# Side-chain edits to a minibinder against a bacterial DUF4188 domain-containing protein

The target was a bacterial DUF4188 domain-containing protein.

Target sequence: MAPASSQLSRLTAQPGGDFVVFRIGLRINSYWKIHQWLPVARMMIPMLKELYSHPELGFLGAELHIGLRHIFHIQYWRSYEQLMAYSHSKDHAHLPAWREYNRRYRATNAVGIFHETYRVRAGEQESIYVNMPPYGLGLVTGVVEATGRRQSARGRMSLTDGQDSPVPAYGEIAPVEAR

Starting binder sequence: MTAAELENKRQRFLLKIEFSKAINISFRKMLKSDSEEIIKEFDKQVKKFQAELEKLYEESGDDDDDDDD

Predicted complex (target, then binder):
Amino acid sequence: MAPASSQLSRLTAQPGGDFVVFRIGLRINSYWKIHQWLPVARMMIPMLKELYSHPELGFLGAELHIGLRHIFHIQYWRSYEQLMAYSHSKDHAHLPAWREYNRRYRATNAVGIFHETYRVRAGEQESIYVNMPPYGLGLVTGVVEATGRRQSARGRMSLTDGQDSPVPAYGEIAPVEAR
Amino acid sequence: MTAAELENKRQRFLLKIEFSKAINISFRKMLKSDSEEIIKEFDKQVKKFQAELEKLYEESGDDDDDDDD
């Protein structure tokens, strides 16, 4: 279905609680050493297929990003404990892939790997999607209109550990907070 | 930088963008399928773009420590 081209949208993600962001991938250090970096890049495919087939592990979704030298994905998880259990399980794809990299590819320096993990409280995040389809955190949690307390970045970034914080509606505080 | 050197850098950058787009599409298709034909096509595309980049680097005299990324 074609979208209504004259309609504008301004949406923000609505996480139901705390979550985890897990950024993991590789950097191609030497483009022409394909036999070194391509196998590492392909290790991501079984891992992602496993995660999408087993949402009971705590996996909520992922975004694949491919830059000029970087191939990585951003994963969303229900909890840090579930991510750690998955990451350390010898029966799942992640740990064997990490061991294979260390054994066969690390010393070549043709490809590097990395990850970053962020525990996020629901009230300590904010997002805005203008004229966007569901994307990123919004795709995983769903979205709502960025109205009322959600009009500004400060209003979307709760200062409490709850759902929506008691932040004044837009226009009840100094305009410098509007973003 | 000469006009020829600038054009070579531009072509390498554009080729890397096309490479990234092709990999993105291939990875998404492979996530939806267990078909080895898709995997083989992915491998062909990677080798093709890498070979084209190597030729562009050879024309400029650059090595794999190129800073234009």

All structures and all effects on binding described here came from computation rather than experiment.

## Trial 1: V46T and E54K

With V46T and E54K, predicted binding suffered relative to the starting design, which served as the reference. In the binder's second helix, Val46 had rested against the target's Ile34 and Trp37, and Glu54 against its Trp32. The variant could not be placed reliably on the target, so its contacts were unknown. Threonine may have brought a hydroxyl group into a nonpolar patch, but its effect could not be separated from the charge reversal at position 54. Neither edit was kept.

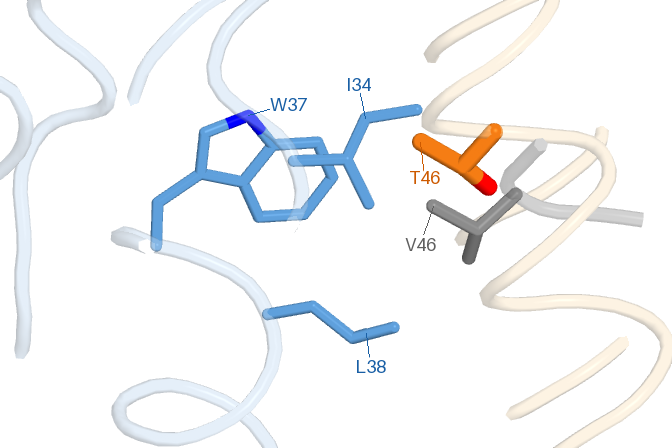
V46T beside target Ile34, Trp37 and Leu38, with the variant laid onto the reference pose, the old side chain in gray, the new one in orange and target residues in blue. Here and below, any dashes link polar atoms that lie close in one sampled model; the discussion ignores those that don't recur across predictions.

## Trial 2: F19L, V46T and E54K

In the variant carrying F19L, V46T and E54K, the binder's modelled hold on the target was weaker than that of the reference. Phe19, in the binder's first helix, had lain against target Tyr31 and Trp37. Again no dependable binding mode emerged. Since the other two edits had already been unfavorable as a pair, the trial said little about F19L itself, and the reference stood.

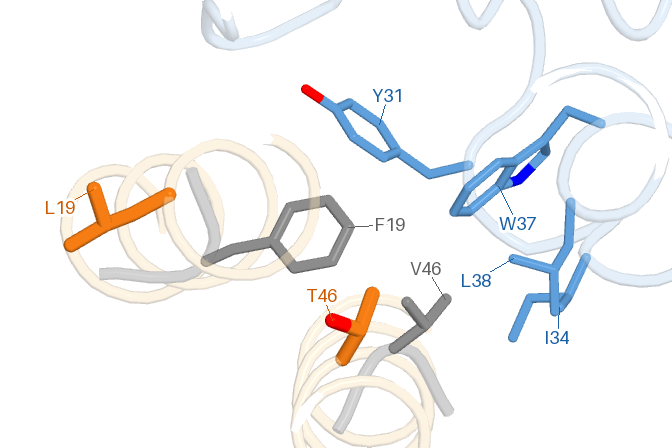
F19L and V46T superposed on the reference pose, near target Tyr31, Ile34, Trp37 and Leu38.

## Trial 3: F42L and D64E

After F42L and D64E, affinity for the target was expected to decrease. Phe42 of the binder's second helix had met target Leu38 and Arg42, while Asp64 in its acidic tail had touched target Ser30 and Trp32. The variant's position was too uncertain to assign new contacts. The smaller leucine might have covered the target helix less fully, although the longer tail residue could also have contributed. Both edits were dropped.

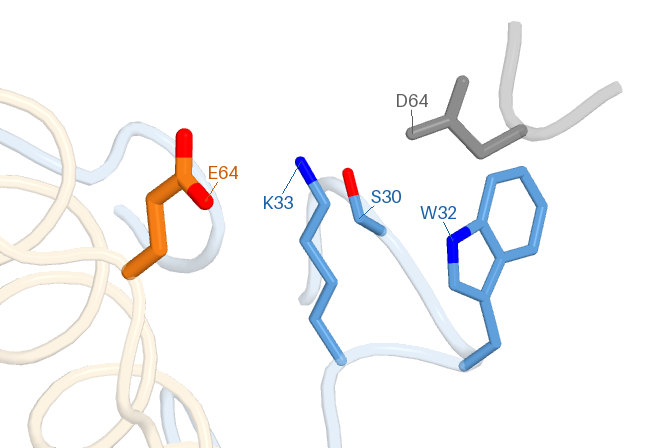
D64E laid onto the reference pose, with target Ser30, Trp32 and Lys33.

## Trial 4: F13Y, L14I and D43N

The model's output for F13Y, L14I and D43N was impaired binding. In the binder's first helix, Phe13 had contacted target Leu68, and Leu14 had no consistent partner. Asp43, in the second helix, had formed a salt bridge with target Arg42. Removing that negative charge was a plausible cost, but three simultaneous edits and an unresolved complex left the cause open. The reference was retained.

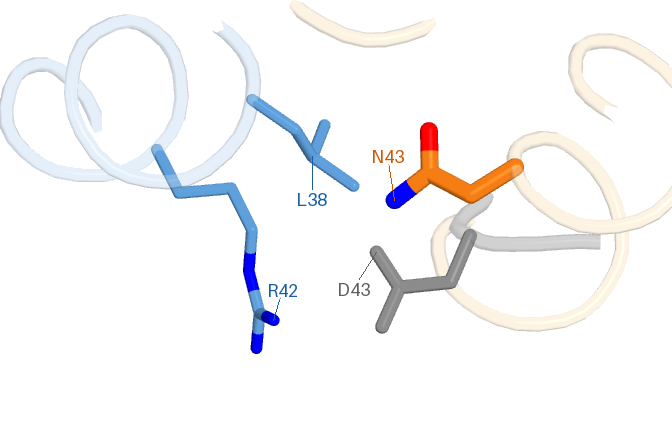
D43N overlaid on the reference pose, next to target Leu38 and Arg42.

## Trial 5: N24S and E54R

The N24S and E54R form of the binder was predicted to grip the target less tightly. Asn24 of the binder's first helix had leaned on target Ile66, and Glu54 on target Trp32. No trustworthy pose was found for the variant. Serine may have been too short to maintain the packing, or a positive charge at position 54, also present in trials 1 and 2, may have been unfavorable. The pair was set aside.

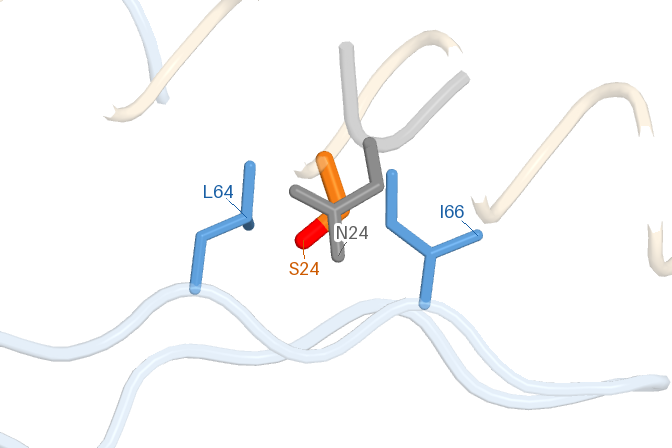
N24S with target Leu64 and Ile66.

## Trial 6: V46I, L53F and D64L

Computed binding after V46I, L53F and D64L was far better than that of the reference. In the binder's second helix, Leu53 had reached only target Tyr31, whereas Phe53 lay against Tyr31, Trp32 and Ile34. Binder Ile46 met target Leu38 in place of Ile34 and Trp37, and the tail's new Leu64 made no lasting contact.

Elsewhere, the backbone of binder Lys16 gained a hydrogen bond to target Tyr31, and binder Phe19 and Ile23 reached target Ile34 and Trp37, respectively. Binder Gln50 lost its hydrogen bond to the Tyr31 backbone, and Glu54 its contact with Trp32. The larger nonpolar side chains probably filled this aromatic and aliphatic patch more completely, though no single edit could be credited. This variant became the reference.

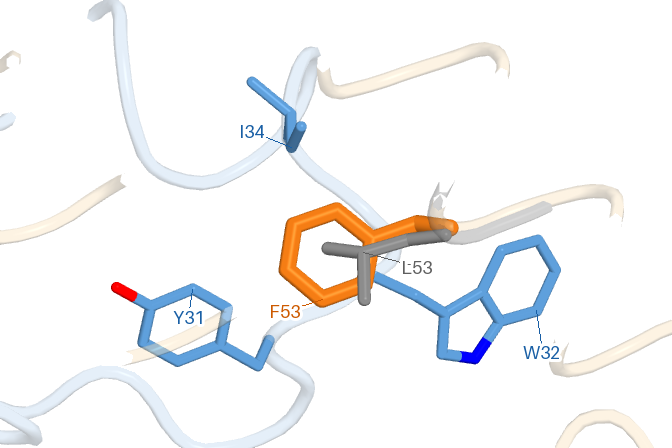
L53F among target Tyr31, Trp32 and Ile34, with the previous binder laid onto the new pose.

## Trial 7: F27H and R28A

With F27H and R28A, predicted binding suffered greatly against the new reference. Phe27, in the binder's first helix, had sat among target Leu38, Ala41, Arg42, Ile45 and Ile66. Its neighbor Arg28 had hydrogen-bonded to the target backbone at Leu64 and Arg179. The variant had no well-defined placement. A smaller, more polar histidine presumably suited that mostly hydrophobic site poorly, and alanine could not supply arginine's hydrogen bonds. Neither edit was carried forward.

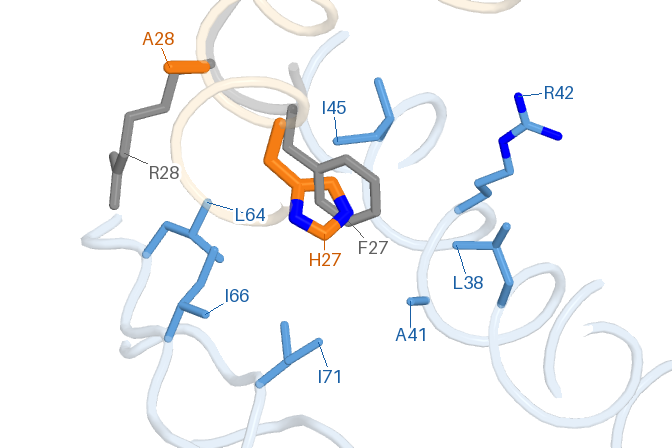
F27H and R28A with target Leu38, Ala41, Arg42, Ile45, Leu64, Ile66 and Ile71.

## Trial 8: L31Y and D43Q

In the L31Y and D43Q variant, the computed hold on the target was much weaker. Leu31, at the end of the binder's first helix, had touched target Ile45 and Leu48. Tyrosine kept these partners, added target Met44 and Leu64, and hydrogen-bonded to target His73. Binder Gln43, however, lost the salt bridge to target Arg42.

New packing appeared at binder Ile39, Ile46 and Leu64, but binder Phe13, Phe27 and Ser33 lost their contacts with target Leu68, Ile66 and Lys49, respectively. Either the missing charge pair or displacement by the bulky tyrosine may have outweighed the local gains. The reference was unchanged.

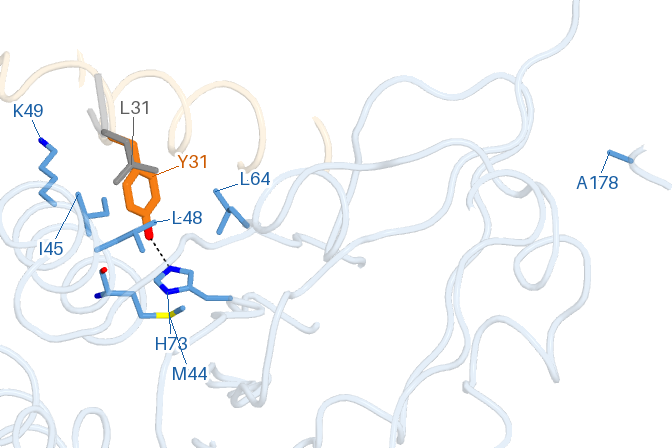
L31Y with target residues including Met44, Ile45, Leu48, Leu64 and His73.

## Trial 9: L31Y and D34Y

Given L31Y and D34Y, affinity was expected to fall sharply. Asp34, in the loop between the binder's helices, had formed a salt bridge with target Lys49, which neutral tyrosine could not reproduce. The modelled complex was too uncertain to interpret. A second large loss involving L31Y cast suspicion on that edit, yet on both occasions a salt bridge had been removed alongside it. The edits were discarded.

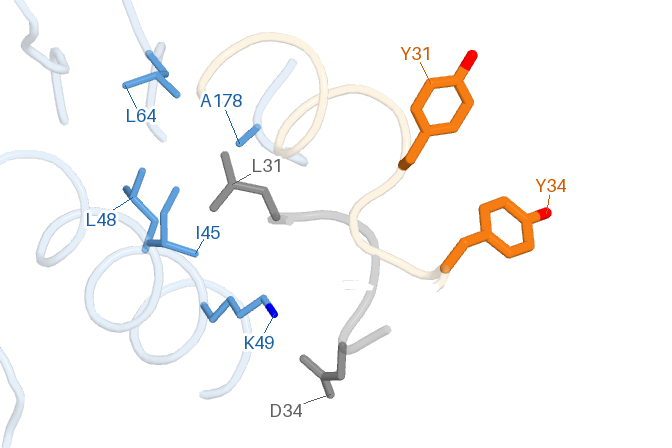
L31Y and D34Y superposed on the reference pose, near target Ile45, Leu48, Lys49 and Leu64.

## Trial 10: I17Y, N24H and L31V

For I17Y, N24H and L31V, the model returned severely impaired binding. These first-helix positions all kept their target partners: residue 17 still grazed Leu68, residue 24 met Ile66, and residue 31 met Ile45 and Leu48. The direct contacts therefore did not explain the loss. Binder Phe27 left target Ile66, Phe42 left target Arg42, and Gln50 lost a hydrogen bond to the target's Trp32 backbone, suggesting a subtly altered fit. The variant was not adopted.

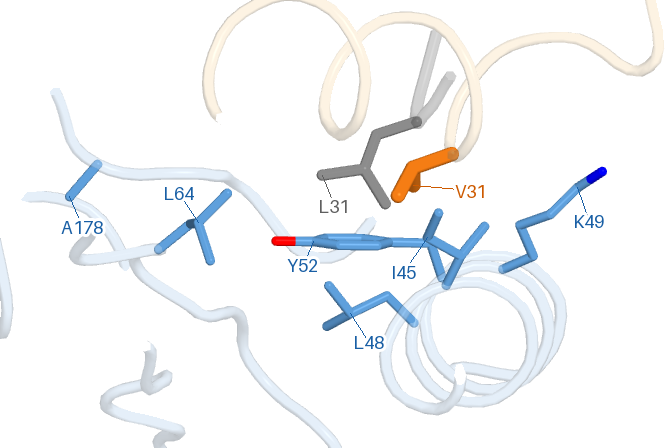
L31V with target residues including Ile45, Leu48, Lys49 and Tyr52.

## Trial 11: F13P, Y57L and D69T

The binder bearing F13P, Y57L and D69T was predicted to grip far less tightly. Its Phe13 had contacted target Leu68, its second-helix Tyr57 had lain against target Trp32, and its terminal Asp69 had touched Leu68 and paired with target Arg69. No credible pose remained. Proline may have disrupted the first helix, and the loss of an aromatic ring and a charge could have added to the damage. None of the edits was kept.

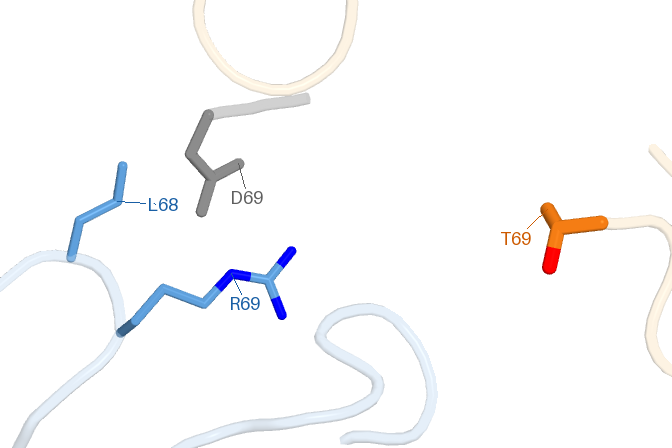
D69T laid onto the reference pose, beside target Leu68 and Arg69.

## Trial 12: S20D and K32R

Modelled binding after S20D and K32R was far worse than that of the reference. Ser20 of the binder's first helix had hydrogen-bonded to the backbone of target Gly67, whereas aspartate only brushed Ile66, Gly67 and Leu68. Binder residue 32 had no stable target contact before or after.

The binder gained contacts around target Trp32, but its Phe13 parted from target Leu68, its Ile23 parted from target Trp37, and its Lys16 lost the hydrogen bond to Tyr31. A carboxylate beside backbone carbonyls and nonpolar side chains seemed the likelier source of the loss, although it was not tested alone. The reference stood.

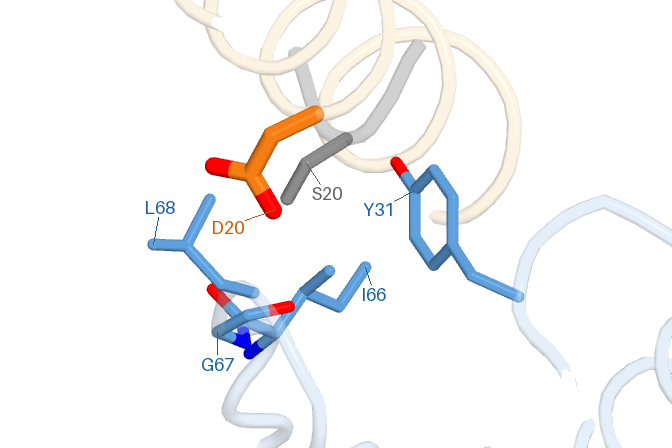
S20D with target Tyr31, Ile66, Gly67 and Leu68.

## Trial 13: S20P and D65G

In the case of S20P and D65G, predicted binding suffered heavily. Asp65 in the binder's tail had touched target Ser30 and Tyr31, hydrogen-bonded to the Tyr31 backbone and formed a salt bridge with target Arg69. Glycine had no side chain to offer, and proline at position 20 probably distorted the first helix. The variant could not be positioned with any certainty and was rejected.

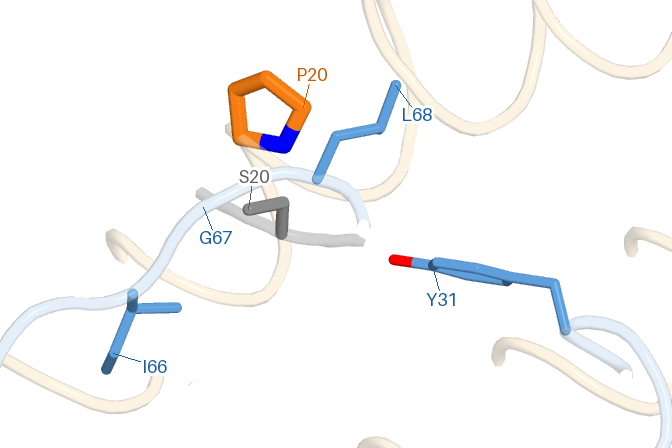
S20P overlaid on the reference pose, with target Tyr31, Ile66, Gly67 and Leu68.

## Trial 14: D65F and D66N

In the D65F and D66N variant, the predicted hold on the target was weaker. Both tail aspartates had engaged target Arg69, Asp66 through its own backbone. Phe65 now merely skimmed target Lys33, and Asn66 target Trp32, while binder Gln50 lost its bond to the Trp32 backbone. Binder Asp67 took over the interactions with target Ser30, Tyr31 and Arg69, suggesting that the repetitive acidic tail could shift and partly compensate. The edits were not retained.

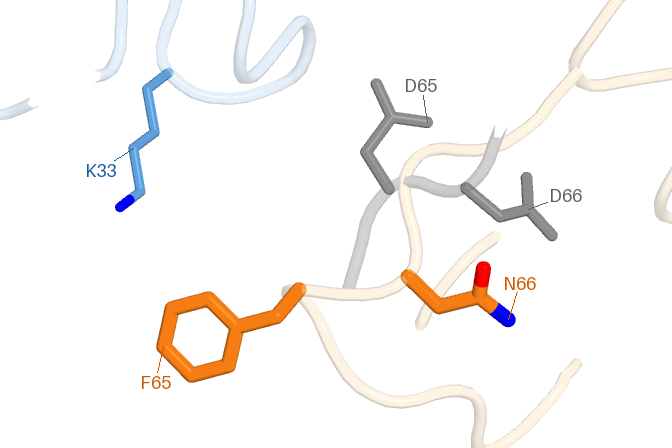
D65F and D66N near target Lys33, with the previous binder laid onto the new pose.

## Trial 15: K16Y, Q50M and D65N

Following K16Y, Q50M and D65N, affinity was expected to drop steeply. Lys16 of the binder's first helix had contacted target Tyr31 while lying near the like charge of target Arg69. Tyrosine removed that repulsion, stayed against Tyr31, and both touched target Leu68 and hydrogen-bonded to its backbone.

However, binder Met50 kept only the packing on target Ile34, without glutamine's bond to the Trp32 backbone. Binder Asn65 exchanged aspartate's interactions, including the Arg69 salt bridge, for a hydrogen bond from its backbone to target Lys33. Binder Phe13, Ser20 and Asp66 also lost contacts. The polar losses plausibly outweighed anything tyrosine added, and the reference was kept.

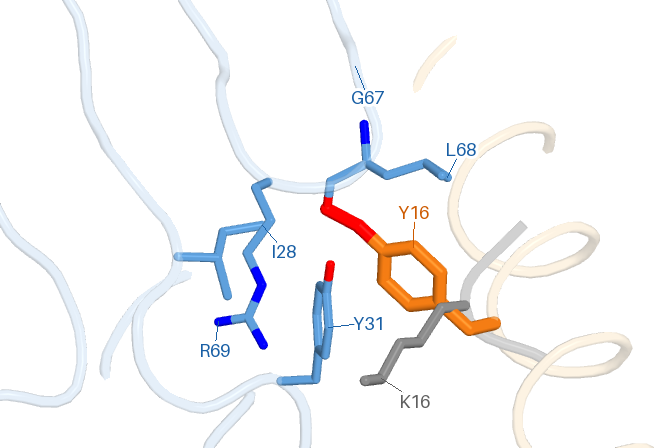
K16Y with target Ile28, Tyr31, Gly67, Leu68 and Arg69.

## Trial 16: K16F and F53M

The model's output for K16F and F53M was strongly impaired binding. Binder Phe16 still lay against target Tyr31 but lacked the earlier hydrogen bond. Where binder Phe53 had spanned target Tyr31, Trp32 and Ile34, methionine scarcely reached Trp32. Binder Phe49 and Leu64 picked up contacts with this patch, while Gln50 and Asp66 lost hydrogen bonds. Like trial 6, the result pointed to the value of a ring at position 53 without isolating it. Both edits were dropped.

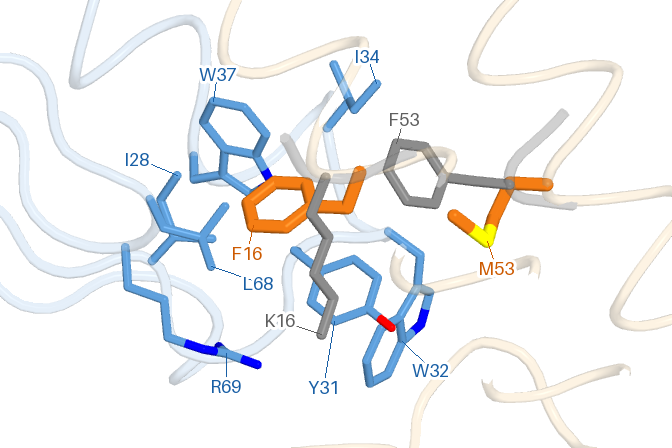
K16F and F53M with target residues including Tyr31, Trp32, Ile34, Leu68 and Arg69.

## Trial 17: F19L and S20K

The F19L and S20K form of the binder was predicted to grip the target more tightly than the reference. Binder Leu19 preserved phenylalanine's contacts with target Tyr31, Ile34 and Trp37. Binder Lys20 gave up serine's hydrogen bond and instead lay along target Ile66, Gly67 and Leu68. Binder Gln50 gained a hydrogen bond to the Ile34 backbone, whereas Lys16 lost its bond to Tyr31 and Phe42 its contact with target Arg42.

Lysine's long aliphatic stem may have covered this stretch better than serine, aspartate or proline could, while remaining compatible with a helix. Its contribution could not be separated from that of F19L. This variant became the reference.

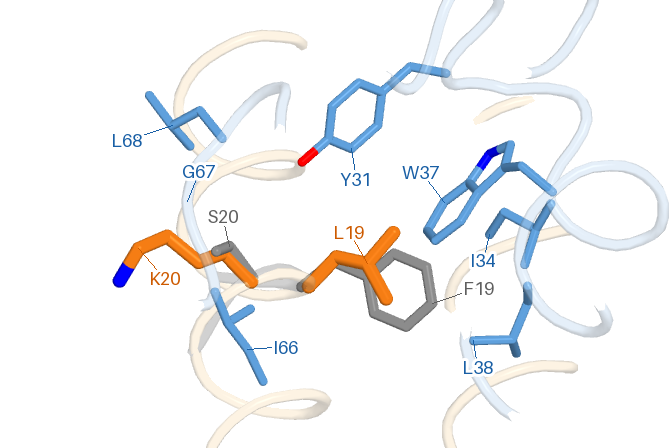
F19L and S20K with target Tyr31, Ile34, Trp37, Leu38, Ile66, Gly67 and Leu68.

## The design carrying F19L, S20K, V46I, L53F and D64L

The best design overall combined the edits of trials 6 and 17. Its predicted binding was far better than that of the starting design, and its interface was modelled with confidence.

Final binder sequence: MTAAELENKRQRFLLKIELKKAINISFRKMLKSDSEEIIKEFDKQIKKFQAEFEKLYEESGDDLDDDDD

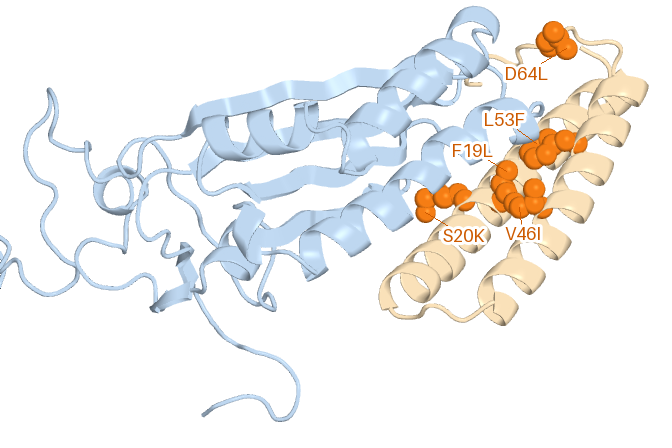
The whole final complex, with the target in pale blue, the binder in pale orange and the side chains that differ from the start as orange spheres.

## What the predictions favored

The predictions favored nonpolar coverage of two neighboring target regions. Around target Tyr31, Trp32, Ile34, Trp37 and Leu38, the preferred binder had aromatic residues at positions 42, 53 and 57 and branched aliphatic residues at 19, 23 and 46. Across target Ile45, Leu48 and the stretch from Leu64 to Leu68, it had phenylalanine at 13 and 27, leucine at 31, asparagine at 24 and a long lysine at 20.

Polar interactions bordered this packing. The favored design kept aspartates at 34 and 43, opposite target Lys49 and Arg42, and an acidic tail near target Arg69. Its Arg28 and Gln50 supplied hydrogen bonds to the target backbone.

Because edits always came in groups, each positional preference remained an inference. Within that limit, the predictions argued against proline in the first helix, an acid at 20, smaller or more polar residues at 27, 42 and 46, tyrosine or valine at 31, a positive charge at 54, loss of the ring at 53, and removal of the acids facing the target's basic residues.